Researcher: The target is the C-terminal domain of the circadian clock protein KaiA from Synechocystis sp.: KPSHFYRNFSPQEKQEYLEDLSSQYREIILSYFSDEGTVNDLLDQFVNQAFFADLAISQILEIHMELMDEFSQHLKLEGRSEEVLLDYRLVLIDILAHLGEMYRRSIPR

The starting antibody Fv, numbered sequentially along each chain, is: VH: EVQLVESGGGLVQPGRSLRLSCAASGFSFRLRPMNWVRQAPGKGLEWVSGISALEEETSYADSVQGRFTISRDNGKNSLYLQMNSLRAEDTALYFCAKGGRFNSANNGWDVWGQGTMVTVSS VL: QSELTQPRSVSGSPGQSVTISCTGSSSKIGGGSYVHWYQQHPGKAPKLLISGNNKRPSGVPDRFSGSKSGNTASLTISGLQAEDEADYYCQSSNKGSPPAVFGTGTDVTVL

Backbone model:
Amino acid sequence: KPSHFYRNFSPQEKQEYLEDLSSQYREIILSYFSDEGTVNDLLDQFVNQAFFADLAISQILEIHMELMDEFSQHLKLEGRSEEVLLDYRLVLIDILAHLGEMYRRSIPR
Amino acid sequence: EVQLVESGGGLVQPGRSLRLSCAASGFSFRLRPMNWVRQAPGKGLEWVSGISALEEETSYADSVQGRFTISRDNGKNSLYLQMNSLRAEDTALYFCAKGGRFNSANNGWDVWGQGTMVTVSS
Amino acid sequence: QSELTQPRSVSGSPGQSVTISCTGSSSKIGGGSYVHWYQQHPGKAPKLLISGNNKRPSGVPDRFSGSKSGNTASLTISGLQAEDEADYYCQSSNKGSPPAVFGTGTDVTVL
Repeated sequence: KPSHFYRNFSPQEKQEYLEDLSSQYREIILSYFSDEGTVNDLLDQFVNQAFFADLAISQILEIHMELMDEFSQHLKLEGRSEEVLLDYRLVLIDILAHLGEMYRRSIPR
Repeated sequence: EVQLVESGGGLVQPGRSLRLSCAASGFSFRLRPMNWVRQAPGKGLEWVSGISALEEETSYADSVQGRFTISRDNGKNSLYLQMNSLRAEDTALYFCAKGGRFNSANNGWDVWGQGTMVTVSS
Repeated sequence: QSELTQPRSVSGSPGQSVTISCTGSSSKIGGGSYVHWYQQHPGKAPKLLISGNNKRPSGVPDRFSGSKSGNTASLTISGLQAEDEADYYCQSSNKGSPPAVFGTGTDVTVL
């Protein structure tokens, strides 16, 4: 439904949607390498929301980069290595792969 | 101010129908899953039905499946519950509740209305 | 119809800690599920106290804490106060069917 696309949201709805999506992305990052076994559900939720809203891929990249800047600032203040941020790129790759597969399956034959 | 206001309750005879409404304000309604929860007098909370945000996928408790229909009108910021073939056991205070982001199970329901009373009695 | 069992009542004196258990099957409390807690004063709508097992929403005092281990979730109220006298419900959420289930409810009394 075109009314559910991000580009057709009001400015307040766009802001709220991106804040919600960014919060979910943060949760995915923090739990991705844990043993809790809930990350697949979080990944599916993220990918579904982006897909059904027809969100631009560049917007997902912006969410990732903004979060990495935030984590970088915190790591610097704590005097810690920023090498863990490289590992978080695996999460971005995983999300983009899932999303790409959804788009591939949606192509009419 | 995030607010939910239920309406449409009343006294009805068994076998009849009612339609409940829940008016939402103060948040982006289309982005939130919504639920109906009921509480019989002196009893606990019972989830009745839910509708997801963008996908608008519906779900129902076994006790109401086939008799109740949940729907939403995002243009009017309103949630509805059509209740058909009402029974005495449906007597309860009916709340609407706002879910968290993105149909997420890991978020509890943070805003509730005050409820609308439905009494099914001969 | 409740698959989540809570004690019918618990009590404590002001300043004490009380813990409310919420026990269910592994499909309702175990991995893949989240437990939320609600407080309900008489005649009022439920209020969210704990979200996602252990997270406090803004405005909820830090004396409320949640945890989950095995098939049991727990709500702990430390430093019990008079206004904590209310009914408390746990809720299981997951992607299954039904997607949400409430516990039997616990009446907390402050002595």

Modeller: All structures and binding effects here are computed rather than measured, and they may be mistaken.

Researcher: What happens on mutating heavy serine 28 to tyrosine, in CDR-H1?

Modeller: The modelled interface deteriorates sharply. In the parent, Ser28 hydrogen-bonds to target Glu16 through both backbone and side chain. The variant has no reliable placement on KaiA, perhaps because a bulky ring cannot reproduce that close polar fit.

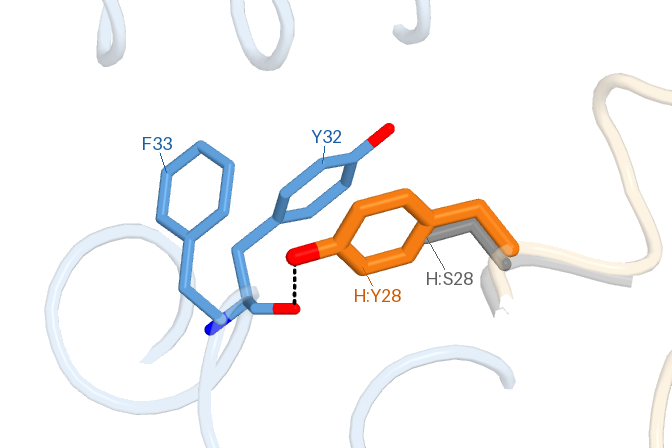
Heavy serine 28 to tyrosine, with the parent overlaid on the new pose, shows the old side chain in gray, the new in orange, and target Tyr32 and Phe33 in blue. Here and below, any dashes link polar atoms that lie close in one sampled model; the text follows the consensus of the predictions, so the two can differ.

Researcher: What about heavy leucine 54 to phenylalanine with heavy alanine 105 to tyrosine?

Modeller: The modelled interface improves, and this variant becomes the parent. In CDR-H2, Phe54 gives up leucine's backbone hydrogen bond to target His4 but rests against both His4 and Phe9, plausible partners for an aromatic ring. In CDR-H3, Ala105 only grazes target Gln45, and Tyr105 finds no stable partner here. Heavy Leu31 and Glu55 lose some packing. Neither mutation can take the credit alone.

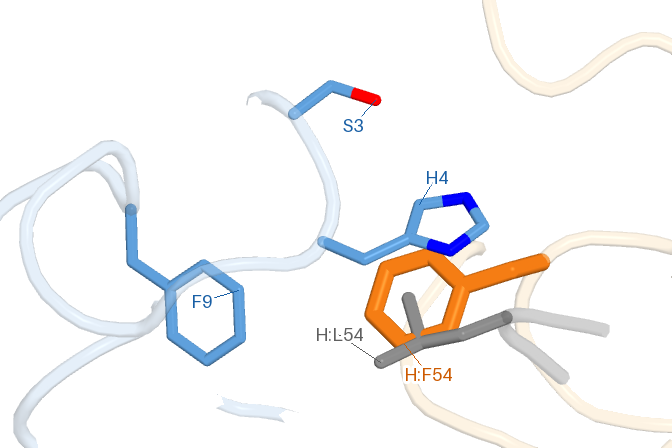
Heavy leucine 54 to phenylalanine is overlaid beside target Ser3, His4 and Phe9.

Researcher: And heavy arginine 101 to lysine, in CDR-H3?

Modeller: The modelled interface is essentially unchanged, so arginine stays. Lysine keeps the hydrogen bond to target Ser23 and the salt bridge to Glu27, while its packing shifts from Gln24 to Asp20 and Ser23. Either long, positive side chain seems to suit this acidic stretch.

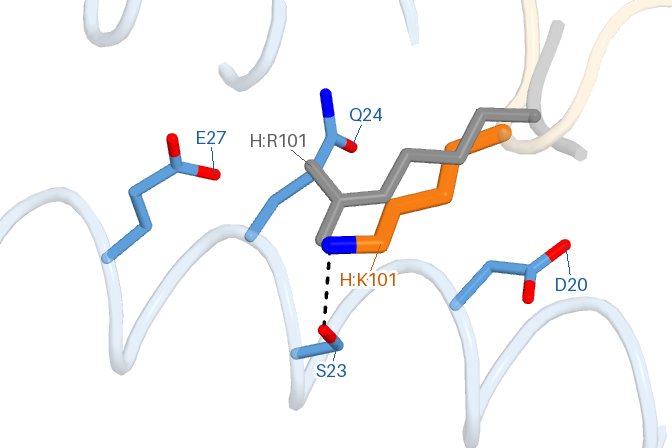
Heavy arginine 101 to lysine appears with target Asp20, Ser23, Gln24 and Glu27.

Researcher: Suppose the heavy chain takes serine 28 to threonine, arginine 30 to glycine and phenylalanine 54 to leucine.

Modeller: The modelled interface deteriorates greatly, leaving no dependable pose. In the parent, Arg30 forms a salt bridge with target Glu13 and hydrogen-bonds to the backbone of Ser3. Glycine has no side chain for either job, but the other mutations also alter contacting residues, so the cause is unresolved.

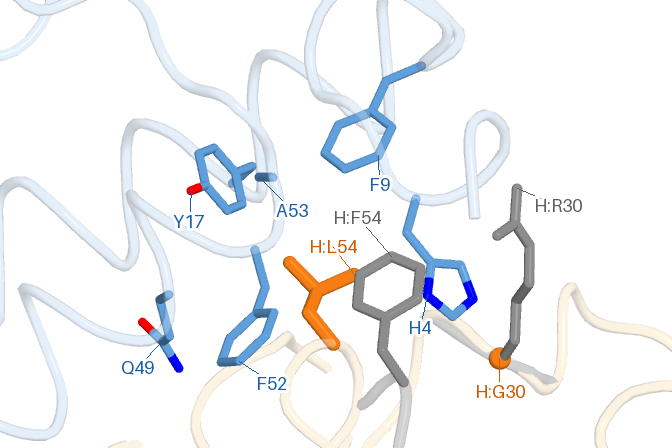
Heavy phenylalanine 54 to leucine and arginine 30 to glycine are overlaid near target His4, Phe9, Tyr17 and Phe52.

Researcher: How does heavy serine 28 to lysine fare?

Modeller: There is a large deterioration in the modelled interface. Lysine might seem a match for target Glu13 and Glu16, which Ser28 touches, yet the variant cannot be placed with confidence. Serine's compact hydrogen bonding probably matters more than complementary charge.

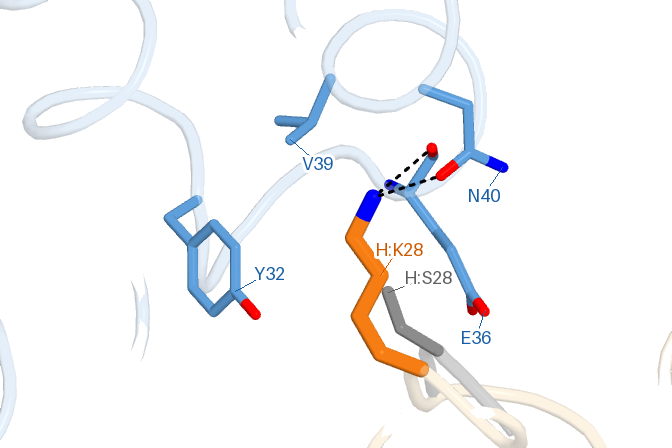
Heavy serine 28 to lysine is overlaid with target Tyr32, Glu36, Val39 and Asn40 in view.

Researcher: What of heavy arginine 32 to tyrosine together with light lysine 55 to arginine?

Modeller: The modelled interface deteriorates severely. The parent's heavy Arg32, in CDR-H1, makes salt bridges with target Glu16 and Asp20, while light Lys55, in CDR-L2, lies against target Glu27. Neutral tyrosine cannot keep those bridges, but with paired mutations and an uncertain pose, that explanation is tentative.

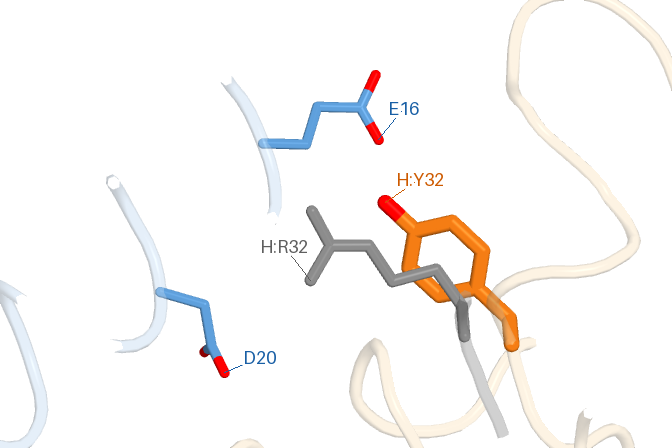
Heavy arginine 32 to tyrosine is shown with target Glu16 and Asp20.

Researcher: And heavy serine 28 to threonine by itself?

Modeller: That is enough for the modelled interface to deteriorate steeply, with no trustworthy pose. Threonine retains a hydroxyl, but its extra methyl may crowd the approach to target Glu16 or reshape the loop.

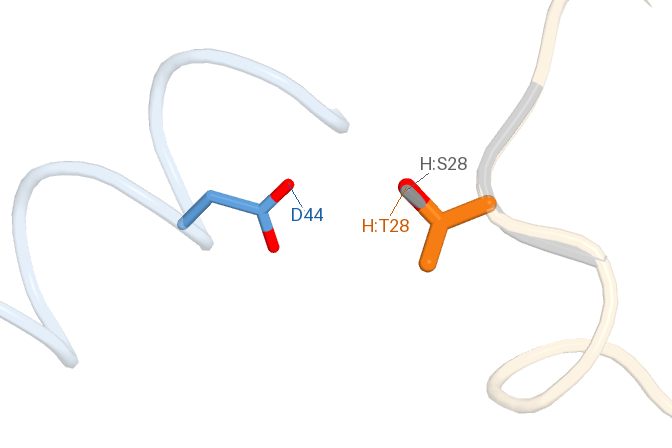
Heavy serine 28 to threonine is overlaid near target Asp44.

Researcher: What does light lysine 55 to arginine do by itself?

Modeller: It improves the modelled interface and is carried forward. Arginine keeps lysine's packing against target Glu27 and adds a salt bridge, probably because its broad guanidinium group reaches the carboxylate more easily. This points to heavy Tyr32 as the difficulty in the earlier pair.

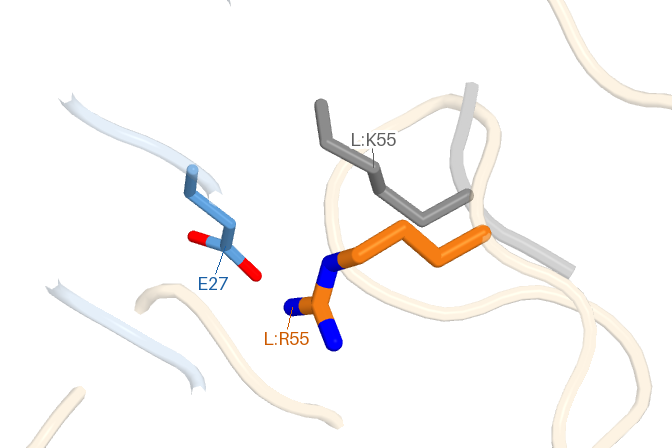
Light lysine 55 to arginine appears beside target Glu27.

Researcher: How about heavy arginine 32 to tyrosine, glutamate 56 to glycine and phenylalanine 102 to valine?

Modeller: The modelled interface deteriorates, and the parent stays. Tyr32 replaces the salt bridges to target Glu16 and Asp20 with hydrogen bonds. Gly56, in CDR-H2, loses glutamate's hydrogen bond and packing with target His4. Val102, in CDR-H3, loses the ring's packing against target Tyr17 and Gln49, and its backbone bonds to Gln49 instead of Asp20. Heavy Arg101 also loses its bridge to target Glu27. Any of these could contribute.

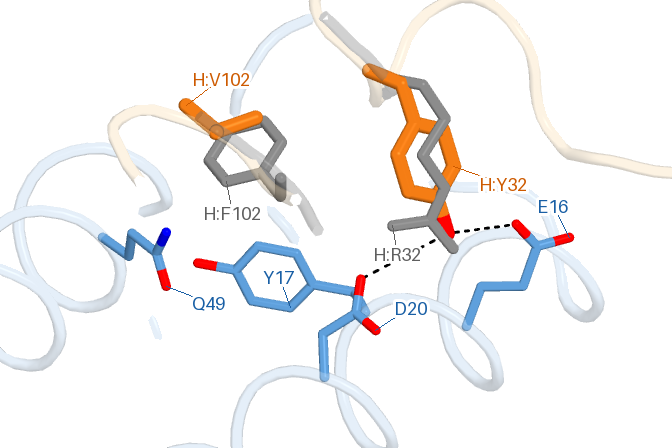
Heavy phenylalanine 102 to valine and arginine 32 to tyrosine are drawn with target Glu16, Tyr17, Asp20 and Gln49.

Researcher: And heavy asparagine 106 to tyrosine, in CDR-H3?

Modeller: With this mutation the modelled interface deteriorates. Asparagine only brushes the target, whereas tyrosine hydrogen-bonds to target Gln24 and Glu27 and lies against Leu42 and Gln45. However, neighbouring heavy Tyr105 loses the contacts it makes in the current parent with target Asp41 and Gln45, which may outweigh the gains.

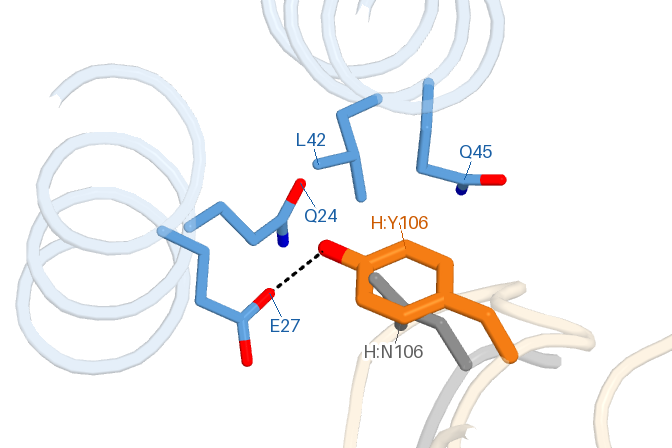
Heavy asparagine 106 to tyrosine is shown among target Gln24, Glu27, Leu42 and Gln45.

Researcher: What follows from heavy leucine 31 to phenylalanine plus light tyrosine 34 to leucine?

Modeller: The modelled interface deteriorates drastically, and no convincing pose emerges. In the parent, heavy Leu31 nestles against target Phe9 and Glu13, while light Tyr34 hydrogen-bonds to target Asp41 and touches Leu42. Crowding in CDR-H1, the missing hydroxyl in CDR-L1, or both could be responsible.

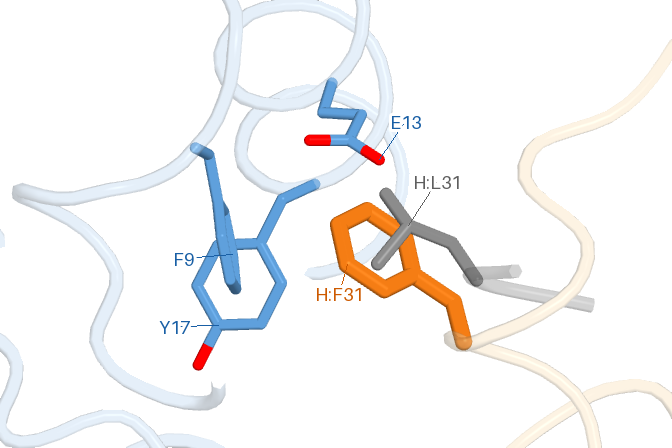
Heavy leucine 31 to phenylalanine appears with target Phe9, Glu13 and Tyr17.

Researcher: What about heavy phenylalanine 102 to arginine?

Modeller: This variant's modelled interface deteriorates. Packing against target Tyr17 and Gln49 disappears, and the backbone hydrogen bond moves from Asp20 to Gln49. Arginine gains no salt bridge to Asp20 in return, suggesting that a nonpolar side chain fits better.

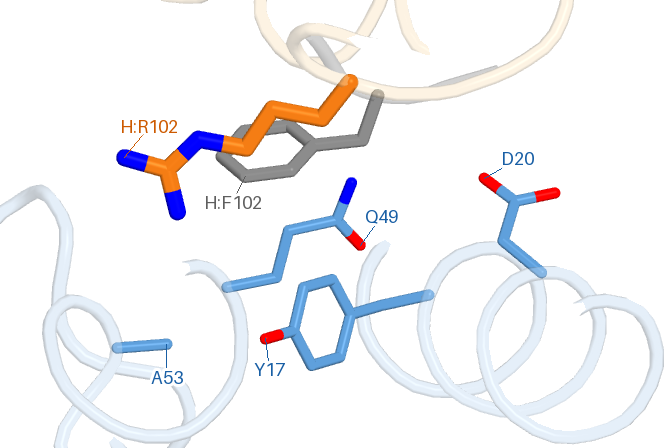
Heavy phenylalanine 102 to arginine is drawn with target Tyr17, Asp20, Gln49 and Ala53.

Researcher: And heavy arginine 30 to tyrosine with heavy arginine 32 to asparagine?

Modeller: The modelled interface deteriorates by a wide margin. These mutations remove the CDR-H1 charges that pair with target Glu13, Glu16 and Asp20. That may be why the variant has no settled placement, though their separate effects are unknown.

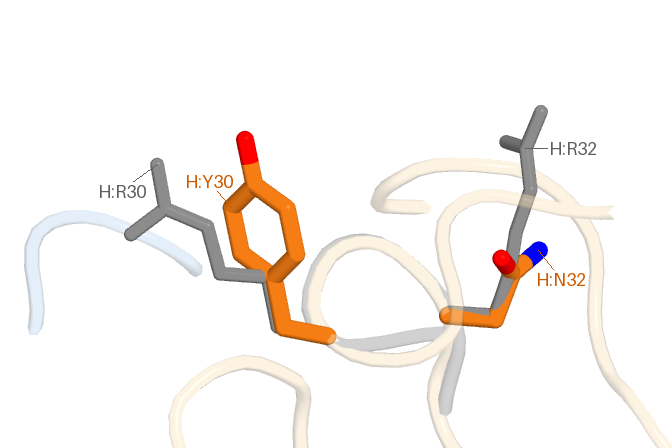
Heavy arginine 30 to tyrosine and arginine 32 to asparagine are shown with the parent overlaid on the new pose.

Researcher: How do heavy leucine 31 to histidine and heavy phenylalanine 54 to leucine fare together?

Modeller: The modelled interface deteriorates greatly, with no reliable pose to inspect. Both parent residues lean on target Phe9, so a more polar residue at 31 and a smaller one at 54 may undo a shared hydrophobic patch.

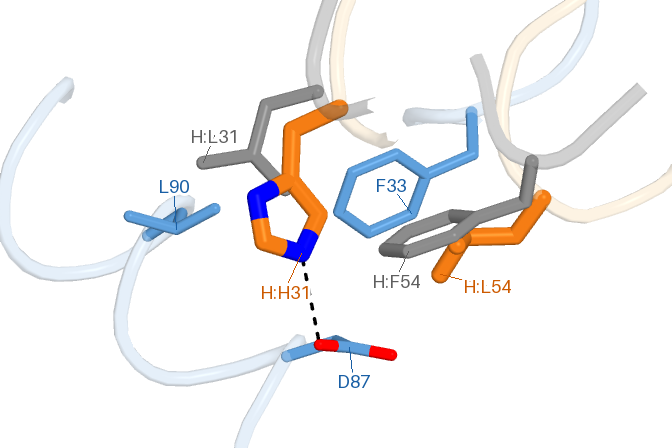
Heavy leucine 31 to histidine and phenylalanine 54 to leucine are overlaid near target Phe33, Asp87 and Leu90.

Researcher: What happens with heavy arginine 32 to tyrosine, glycine 100 to leucine and phenylalanine 102 to valine?

Modeller: The modelled interface improves greatly, making this the parent. Tyr32 trades arginine's salt bridges for a hydrogen bond and packing with target Glu16. Val102 sits against target Tyr17 and Asp20 and preserves the backbone bond to Asp20. Elsewhere, heavy Asn107 and light Asn54 gain hydrogen bonds to target Gln45 and Glu36, respectively, while heavy Tyr105 lets go of target Asp41.

Leu100, like glycine, only skims target Asp20, so its contacts do not explain the gain. It might steady CDR-H3, but the earlier variant with Tyr32 and Val102 also lacks heavy Glu56, so leucine's role is not isolated.

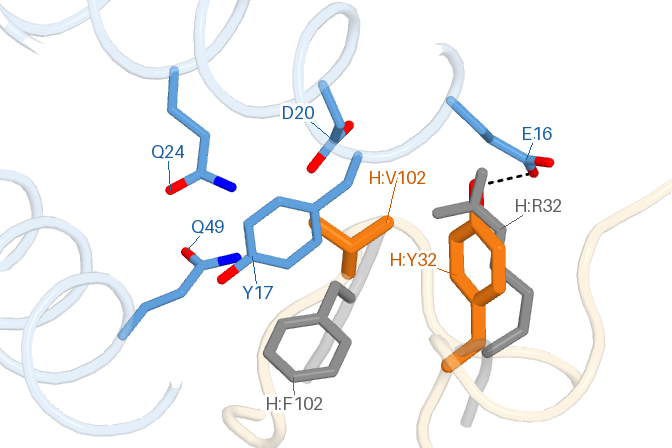
Heavy phenylalanine 102 to valine and arginine 32 to tyrosine appear with target Glu16, Tyr17, Asp20, Gln24 and Gln49.

Researcher: Which variant ranks best overall?

Modeller: That one, with a confident predicted interface far better than the start's. It carries heavy Tyr32, Phe54, Leu100, Val102 and Tyr105, plus light Arg55: VH: EVQLVESGGGLVQPGRSLRLSCAASGFSFRLYPMNWVRQAPGKGLEWVSGISAFEEETSYADSVQGRFTISRDNGKNSLYLQMNSLRAEDTALYFCAKGLRVNSYNNGWDVWGQGTMVTVSS VL: QSELTQPRSVSGSPGQSVTISCTGSSSKIGGGSYVHWYQQHPGKAPKLLISGNNRRPSGVPDRFSGSKSGNTASLTISGLQAEDEADYYCQSSNKGSPPAVFGTGTDVTVL

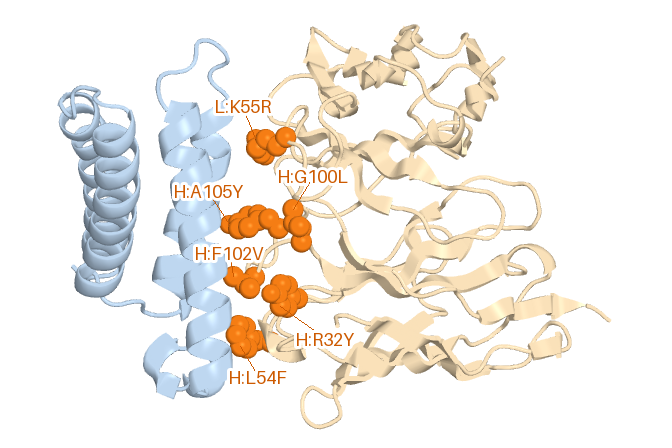
The whole complex shows the target in pale blue and the binder in pale orange, with side chains that differ from the start as orange spheres.

Researcher: What does this target want from a binder?

Modeller: The predictions favor precise polar partners for its acidic helix: a small serine at heavy 28 for target Glu16, arginine at heavy 30 for Glu13, and arginine or lysine at heavy 101 plus arginine at light 55 for Glu27. They also favor nonpolar cover for target His4, Phe9, Tyr17 and Phe52, supplied by heavy Leu31, Phe54 and Val102. Heavy Tyr32 and Val102 are favored only in the combination that includes Leu100 and retains Glu56.

On the heavy chain, the predictions argue against enlarging Ser28, even to threonine, removing both CDR-H1 arginines, or placing arginine at 102 or tyrosine at 106. Added contacts seem most useful when the neighbouring residues keep theirs.